# A nanobody against prostate and testis expressed protein 4

The target was prostate and testis expressed protein 4, a small, cysteine-rich protein, here from the rodent group Hystricomorpha. Its site spanned several β-strands and their adjoining loops, offering tyrosine, methionine and valine side chains alongside charged ones.

Target sequence: MGVLAQVRHKQGLDKKGSEKIHTSEHPVKKMYTLLLLSFSLLGLREVRSLRCNTCIYSQQSRCMQGEGFCLAKNDEACATIYYYKSNEHLYSTHMCKYRCKEEHGRRGDLMRVTMCCYKNLCNIA

Starting nanobody: QVQLQESGGGLVQPGGSLRLSCAASGLISSIRFMGWFRQAPGKEREFVAMINRSDGTTDYADSVKGRFTISRDNGKNTVYLQMDSLKPEDTAVYYCAAIVLRVSASGPQRVSFSWGQGTQVTVSS

Folding the sequences together gives this model.
Amino acid sequence: MGVLAQVRHKQGLDKKGSEKIHTSEHPVKKMYTLLLLSFSLLGLREVRSLRCNTCIYSQQSRCMQGEGFCLAKNDEACATIYYYKSNEHLYSTHMCKYRCKEEHGRRGDLMRVTMCCYKNLCNIA
Amino acid sequence: QVQLQESGGGLVQPGGSLRLSCAASGLISSIRFMGWFRQAPGKEREFVAMINRSDGTTDYADSVKGRFTISRDNGKNTVYLQMDSLKPEDTAVYYCAAIVLRVSASGPQRVSFSWGQGTQVTVSS
Repeated sequence: MGVLAQVRHKQGLDKKGSEKIHTSEHPVKKMYTLLLLSFSLLGLREVRSLRCNTCIYSQQSRCMQGEGFCLAKNDEACATIYYYKSNEHLYSTHMCKYRCKEEHGRRGDLMRVTMCCYKNLCNIA
Repeated sequence: QVQLQESGGGLVQPGGSLRLSCAASGLISSIRFMGWFRQAPGKEREFVAMINRSDGTTDYADSVKGRFTISRDNGKNTVYLQMDSLKPEDTAVYYCAAIVLRVSASGPQRVSFSWGQGTQVTVSS
């Protein structure tokens, strides 16, 4: 147990003890981790959002491309946009739509009809 | 079900006027839009005019803008097409149309058309 052992022991302990401050970076990383977890928990409030169908292209009550779901944000509704030629339905699109308004119009020679609904998954053909 | 009854067709000279009426009966609350289409011999049925029953917004085919006026009487569940400055090319069978929304108990919705029987409009010397 000579002086050499104490010198090594003392210098190692002091430096490593001071380096625990080191760790001032360490608390910052833990703070970021806690902030990320907080954002994850805050994100859970979106679970109460209105759920809507998405579809790029549907025909005959079937999504032909891009079937999925979205969570409506504030001021969004579930929407379907129908495209008709005369009285014949050609295709539809389905989405979450900001400030959805029930309306009609034209796209070229097609009639375009927008419908809005406010229940989970209500925008399906 | 929704049923549509047209009236007001007839024979008129070029430059004359006619007023078409379309009375709706049945499940009135399901009707979202009402309007008019027409079909000349040998041609496809084409859009003429449409009115949103809730907010009164209207749309017209370019060929009739400024000459035709669609209007509604919510108390009678009736829409009208005032046709002024009639031309021989306006000769057609005019069909009343209703865009009907059907909603299931679980929330899904579906759009379809309901049609009247048609009324003949003939513009000729």

Residues are numbered sequentially along each chain, not by an antibody convention. All structures and outcomes described here were computed rather than measured. Each mutant was made from the best design so far, called the parent, and compared with it.

## CDR2 and the polar strand

The first mutant carried Asp59→Tyr in the binder's CDR2, where the aspartate had only grazed target His104, Gly105 and Arg106. Benchmarked against the parent, it ranked lower for predicted binding and was dropped. No reliable pose emerged, but a bulky, neutral ring may have suited the neighbourhood of the target arginine less well than a small acid.

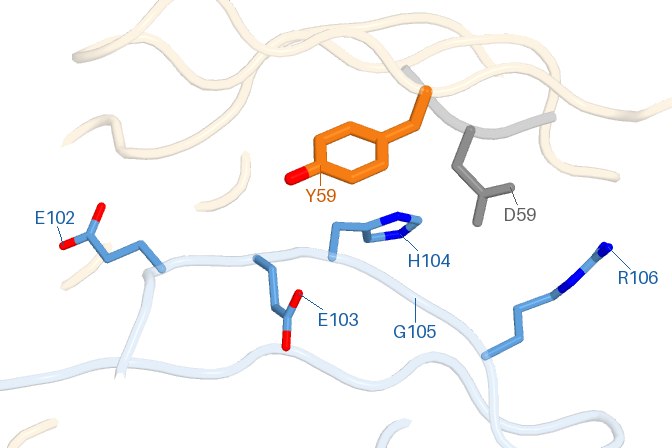
Binder Asp59→Tyr, with the old side chain in gray, the new one in orange and target residues Glu102 to Arg106 in blue. These views use one predicted model apiece and draw its polar contacts as dashes; the text counts only contacts that most of the models share.

## CDR3 and the hydrophobic face

Ile99→Ser replaced a CDR3 residue in light contact with target Met111, Val113 and Met115. The change was predicted to hurt binding and was not kept. The mutant could not be placed with confidence; perhaps even loose hydrophobic cover served these nonpolar residues better than a small hydroxyl group.

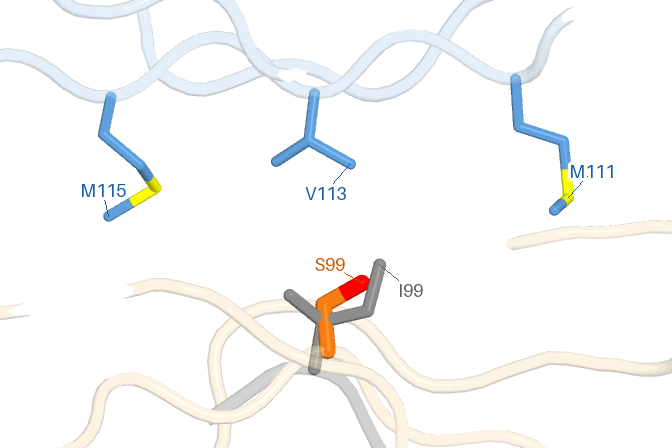
Binder Ile99→Ser beside target Met111, Val113 and Met115.

Further along CDR3, Val111→Leu lengthened a side chain that rested on target Tyr82 and Met115. Checked in silico, it looked like an upgrade, and it became the parent. Leucine kept both contacts and reached target Val113, while binder Leu101 settled against target Met115. The longer reach probably gave a snugger fit to this face.

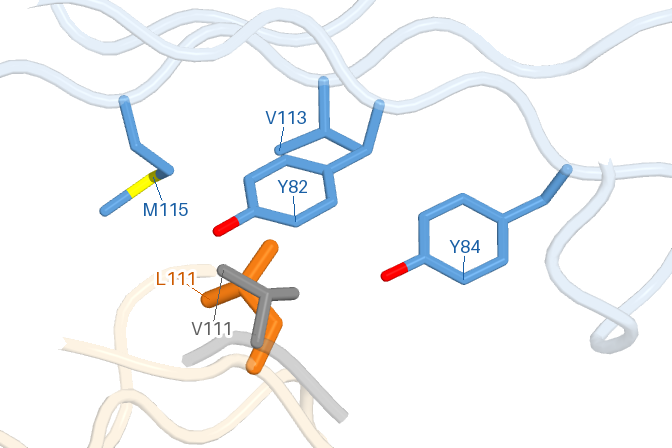
Binder Val111→Leu with target Tyr82, Tyr84, Val113 and Met115.

Leu111→Glu then put an acid where the binder's leucine had met target Tyr82, Val113 and Met115. It was flagged for a large predicted loss of affinity, and leucine stayed. There was no dependable pose, but the cost of stripping water from a carboxylate against a nonpolar surface was a likely cause.

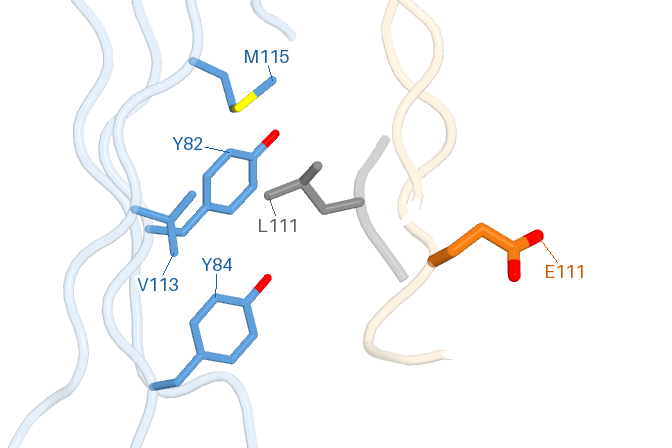
Binder Leu111→Glu, laid onto the parent's pose, with target Tyr82, Tyr84, Val113 and Met115.

## The flanks of the site

Asp59→Ala/Phe113→Thr shortened two binder side chains. In this parent the aspartate lay against target Arg106, and the CDR3 phenylalanine against target Tyr84 and Met111. Given both substitutions, binding was expected to be greatly diminished, and the pair was discarded. The binding mode was uncertain. Loss of aromatic packing was a plausible cause, but could not be separated from loss of the acid.

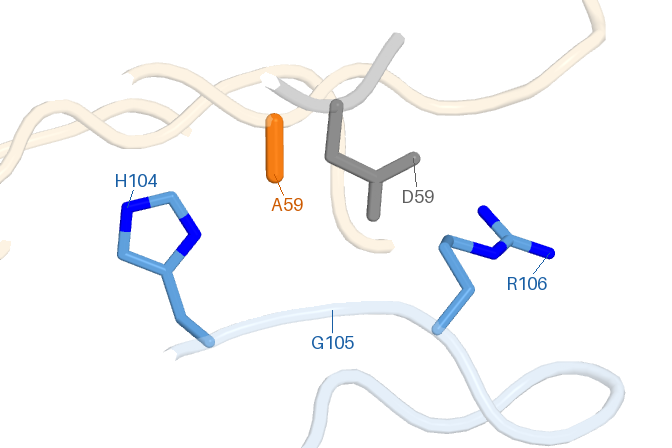
Binder Asp59→Ala with target His104, Gly105 and Arg106.

Thr58→Ile altered a CDR2 residue that just brushed target His104. Set against the parent, the mutant ranked about equally for predicted binding and was not adopted. Isoleucine made the same marginal contact, suggesting that this side chain contributed little. Elsewhere, binder Phe37, Asp55 and Arg110 lost their respective interactions with target Ser86, Lys101 and Ile124, at no evident cost.

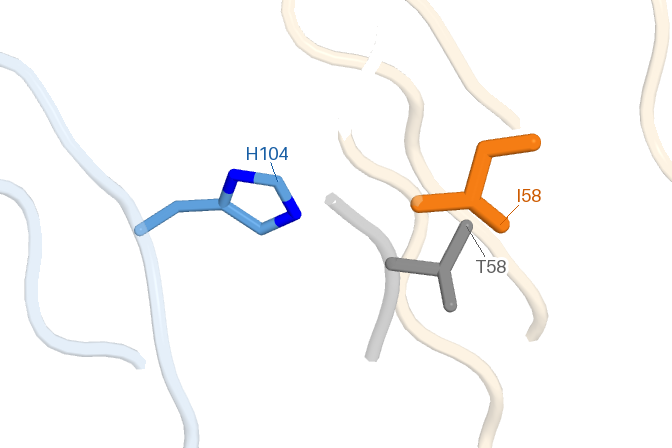
Binder Thr58→Ile next to target His104.

In CDR3, Gln109→Arg replaced a residue that leaned on target Cys117 and shared a backbone-to-backbone hydrogen bond with target Cys122. The change hurt modelled binding, so glutamine was retained. Arginine only skimmed target Tyr82, Cys116, Cys117 and Cys122, and binder Arg110 no longer rested on target Ile124. The longer, charged side chain may have prevented the close approach that backbone pairing requires.

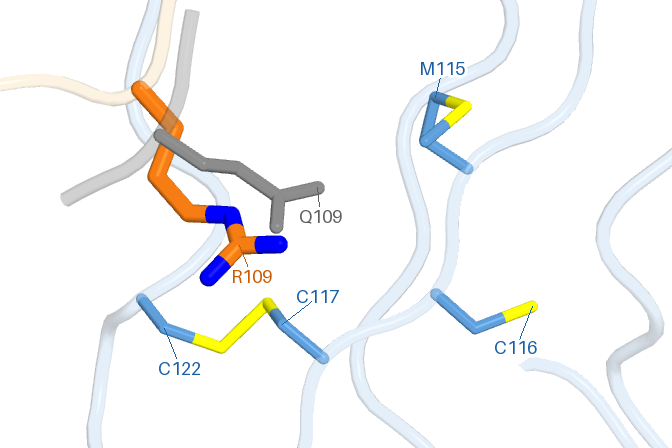
Binder Gln109→Arg with target Met115, Cys116, Cys117 and Cys122.

Asp59→Tyr recurred, now in the binder carrying Leu111, where the aspartate lay against target Arg106. On computational inspection it looked like a downgrade and was set aside. Tyrosine pressed against target Glu103 and His104 and hydrogen-bonded to the His104 backbone. However, binder Phe47 shifted from target Arg106 to His104, binder Phe37 left target Ser86, and binder Asp55 lost its salt bridge to target Lys101. Accommodating the ring apparently cost more than its new contacts returned.

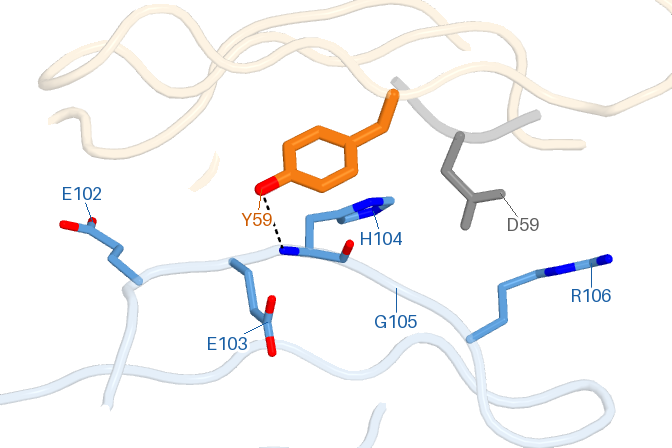
Binder Asp59→Tyr along target Glu102, Glu103, His104, Gly105 and Arg106.

## Around target Lys101 and Glu102

Arg32→Tyr changed a CDR1 residue that lay against target Glu102 and, in the starting design, had formed a salt bridge with it. The prediction flagged a large drop in affinity, and arginine stayed. No trustworthy pose was obtained, though a rigid, neutral ring was presumably a poor replacement for a flexible cation beside an acid.

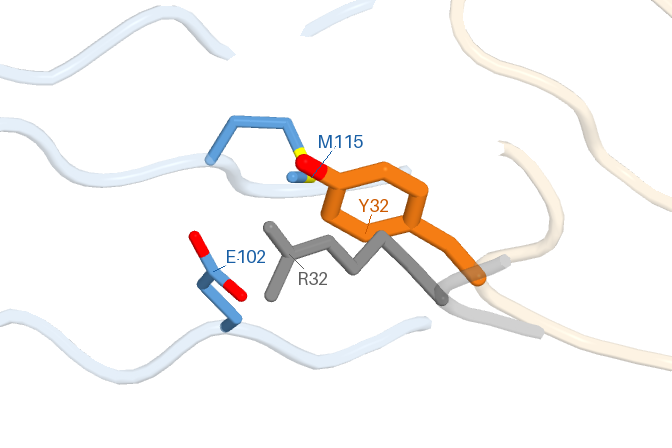
Binder Arg32→Tyr with target Glu102 and Met115.

Arg32→Phe/Thr58→Asn replaced the same binder arginine, neighbour of target Glu102, together with the threonine that grazed target His104. With this pair, much weaker binding was expected, and the parent stood. The complex could not be modelled confidently. The result resembled that of the previous aromatic replacement, although a contribution from the asparagine could not be excluded.

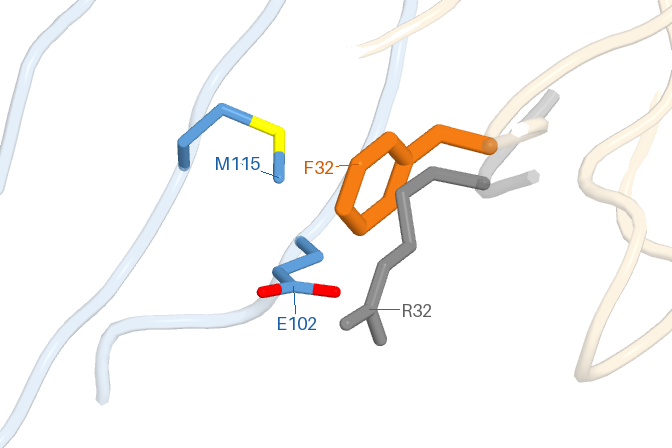
Binder Arg32→Phe with target Glu102 and Met115.

Arg32→Lys/Asp55→Pro exchanged the binder's cation beside target Glu102 for another and removed the CDR2 acid paired with target Lys101. Compared with the parent, the mutant ranked far lower for predicted binding and was rejected. Lysine formed a salt bridge with target Glu102 and touched target Met115, but proline found no lasting partner. In CDR3, Gln109 lost its hold on target Cys117 and Cys122, and Arg110 its packing against target Ile124. Positive charge at binder position 32 was thus not sufficient; the lost acid, a constrained backbone or lysine's different shape could each have mattered.

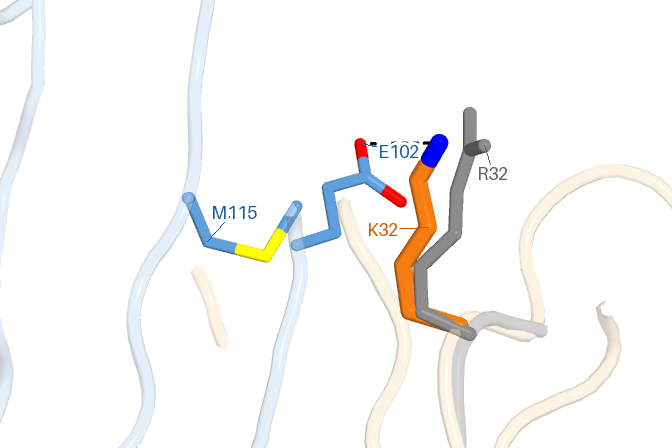
Binder Arg32→Lys with target Glu102 and Met115.

Asn52→Tyr enlarged a CDR2 residue that hydrogen-bonded to the backbone of target Glu102 and also made a backbone hydrogen bond with target His104. The change was computed to weaken binding and was not carried forward. Tyrosine touched and hydrogen-bonded to target Glu102, but the His104 bond disappeared. Binder Arg32 and Phe33 lost their packing on that glutamate, and binder Asp55 its salt bridge. The ring probably crowded out its neighbours.

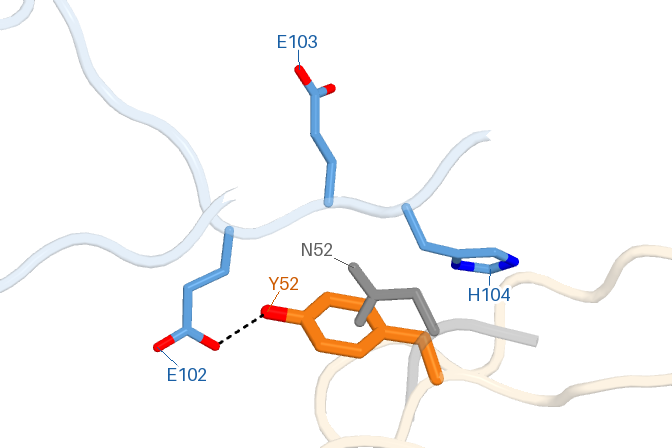
Binder Asn52→Tyr with target Glu102, Glu103 and His104.

Asp55→Glu/Arg110→Pro lengthened the binder acid paired with target Lys101 and replaced a CDR3 arginine that rested on target Ile124 and hydrogen-bonded to the backbone of target Ala125. In silico this looked like a severe downgrade, and neither substitution was kept. Glutamate merely brushed target Glu102, as proline did target Tyr82 and Tyr84. Binder Asp59 gained contact with target His104, and binder Leu111 a backbone hydrogen bond with target Tyr84. Yet framework Phe37 and Arg45 let go of target Ser86, and binder Gln109 of target Cys117. This suggested a shifted pose, attributable to neither substitution alone.

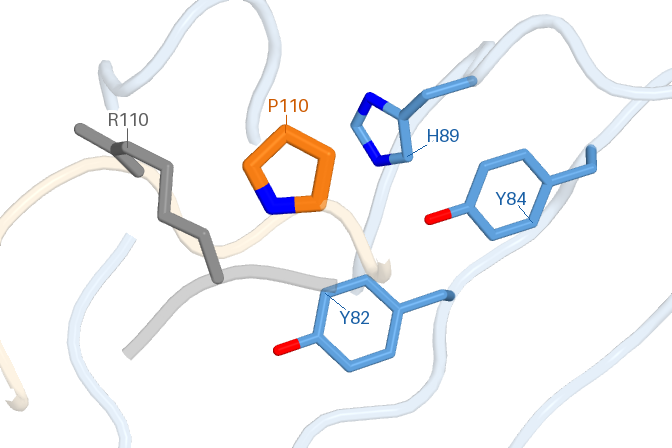
Binder Arg110→Pro, with the parent laid onto the mutant's pose, near target Tyr82, Tyr84 and His89.

## CDR3 and the tyrosine strand

Leu111→Thr placed a smaller, partly polar residue where the binder had contacted target Tyr82, Val113 and Met115. It was flagged as making little difference to predicted affinity, so leucine remained. Threonine still lay against target Tyr82 and Met115 and added a backbone hydrogen bond with the tyrosine. That bond may have offset the missing contact with target Val113. The position evidently tolerated a hydroxyl group far better than a negative charge.

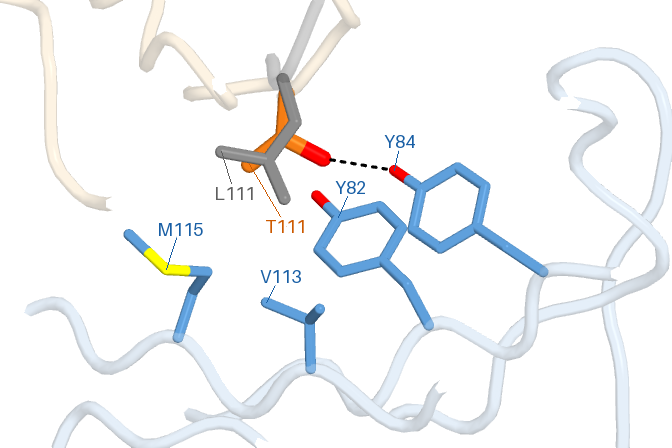
Binder Leu111→Thr with target Tyr82, Tyr84, Val113 and Met115.

Phe113→Trp enlarged the binder ring that lay on target Tyr84 and Met111. Given this substitution, binding was expected to be greatly improved, and the mutant became the parent. Tryptophan retained both partners and extended to target Asn87. Binder Asp59 gained a hydrogen bond to the backbone of target Arg106, while binder Leu111 lost its packing against target Val113. The broader indole probably covered the surface between strands and loop more completely.

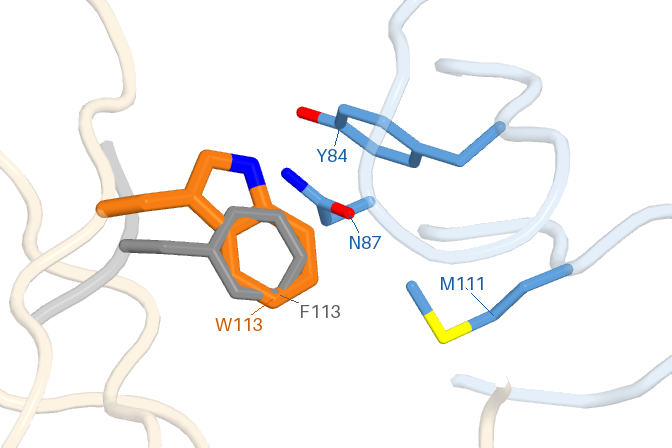
Binder Phe113→Trp with target Tyr84, Asn87 and Met111.

Pro108→Gly/Leu111→Ile changed a CDR3 proline resting on target Ile124 and the leucine lying against target Tyr82 and Met115. Benchmarked against the parent, the mutant ranked higher for predicted binding and replaced it. Glycine only grazed target Cys122 and Ile124, isoleucine kept leucine's partners, and binder Leu101 lost its packing against target Met115. These contacts did not explain the gain, and neither substitution could be credited alone.

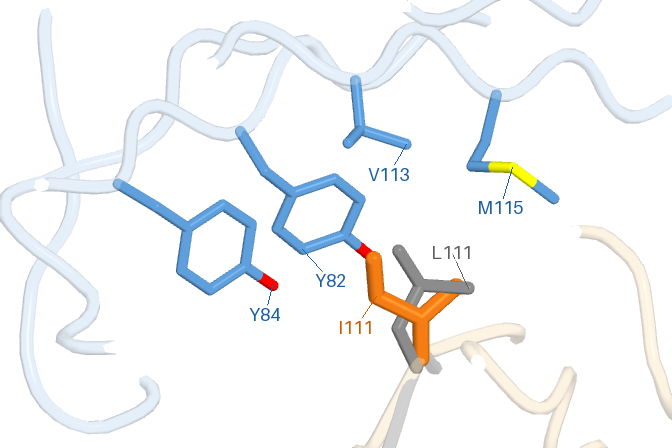
Binder Leu111→Ile with target Tyr82, Tyr84, Val113 and Met115.

## The interface as a whole

The best design differed from the start by Pro108→Gly/Val111→Ile/Phe113→Trp. It ranked far above the starting nanobody for predicted binding, with a confidently modelled interface.

Final nanobody: QVQLQESGGGLVQPGGSLRLSCAASGLISSIRFMGWFRQAPGKEREFVAMINRSDGTTDYADSVKGRFTISRDNGKNTVYLQMDSLKPEDTAVYYCAAIVLRVSASGGQRISWSWGQGTQVTVSS

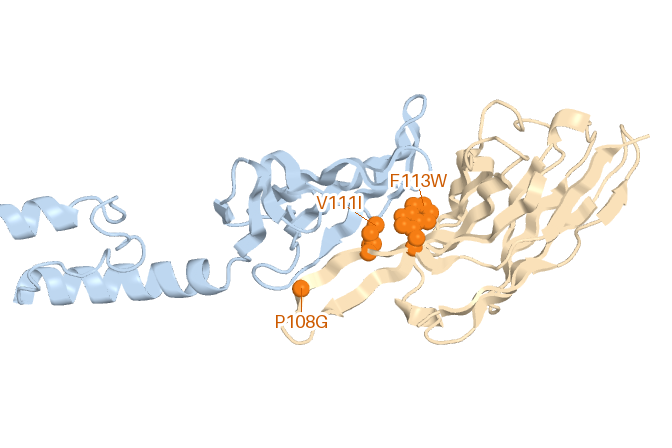
The final complex, with the target in pale blue, the binder in pale orange and side chains that differ from the start as orange spheres.

The predictions favored a CDR3 that covered the target's hydrophobic face. The clearest preference was for tryptophan at binder position 113, against target Tyr84, Asn87 and Met111. Binder position 111 suited an uncharged side chain against target Tyr82 and Met115: leucine outranked valine, threonine roughly matched leucine, and isoleucine served alongside Gly108. Binder Gln109 and Arg110 held the target's C-terminal stretch through packing and hydrogen bonds to its backbone, while framework Phe37, Arg45 and Trp115 met the loop at target Ser86 and Asn87.

Along the polar strand, the predictions favored complementary charges and compact hydrogen-bonding residues. Binder Arg32, Asp55 and Asp62 paired with target Glu102, Lys101 and Arg106, respectively. Binder Asn52 and Asp59 bonded to the target backbone, and binder Phe33 and Met50 lay against target His104.

The predictions disfavored tyrosine at binder positions 32, 52 and 59, serine at 99, arginine at 109 and glutamate at 111. Double mutants that shrank binder position 113, put phenylalanine at 32, or introduced proline at 55 or 110 were also predicted to bind far less well, though their individual substitutions were never isolated.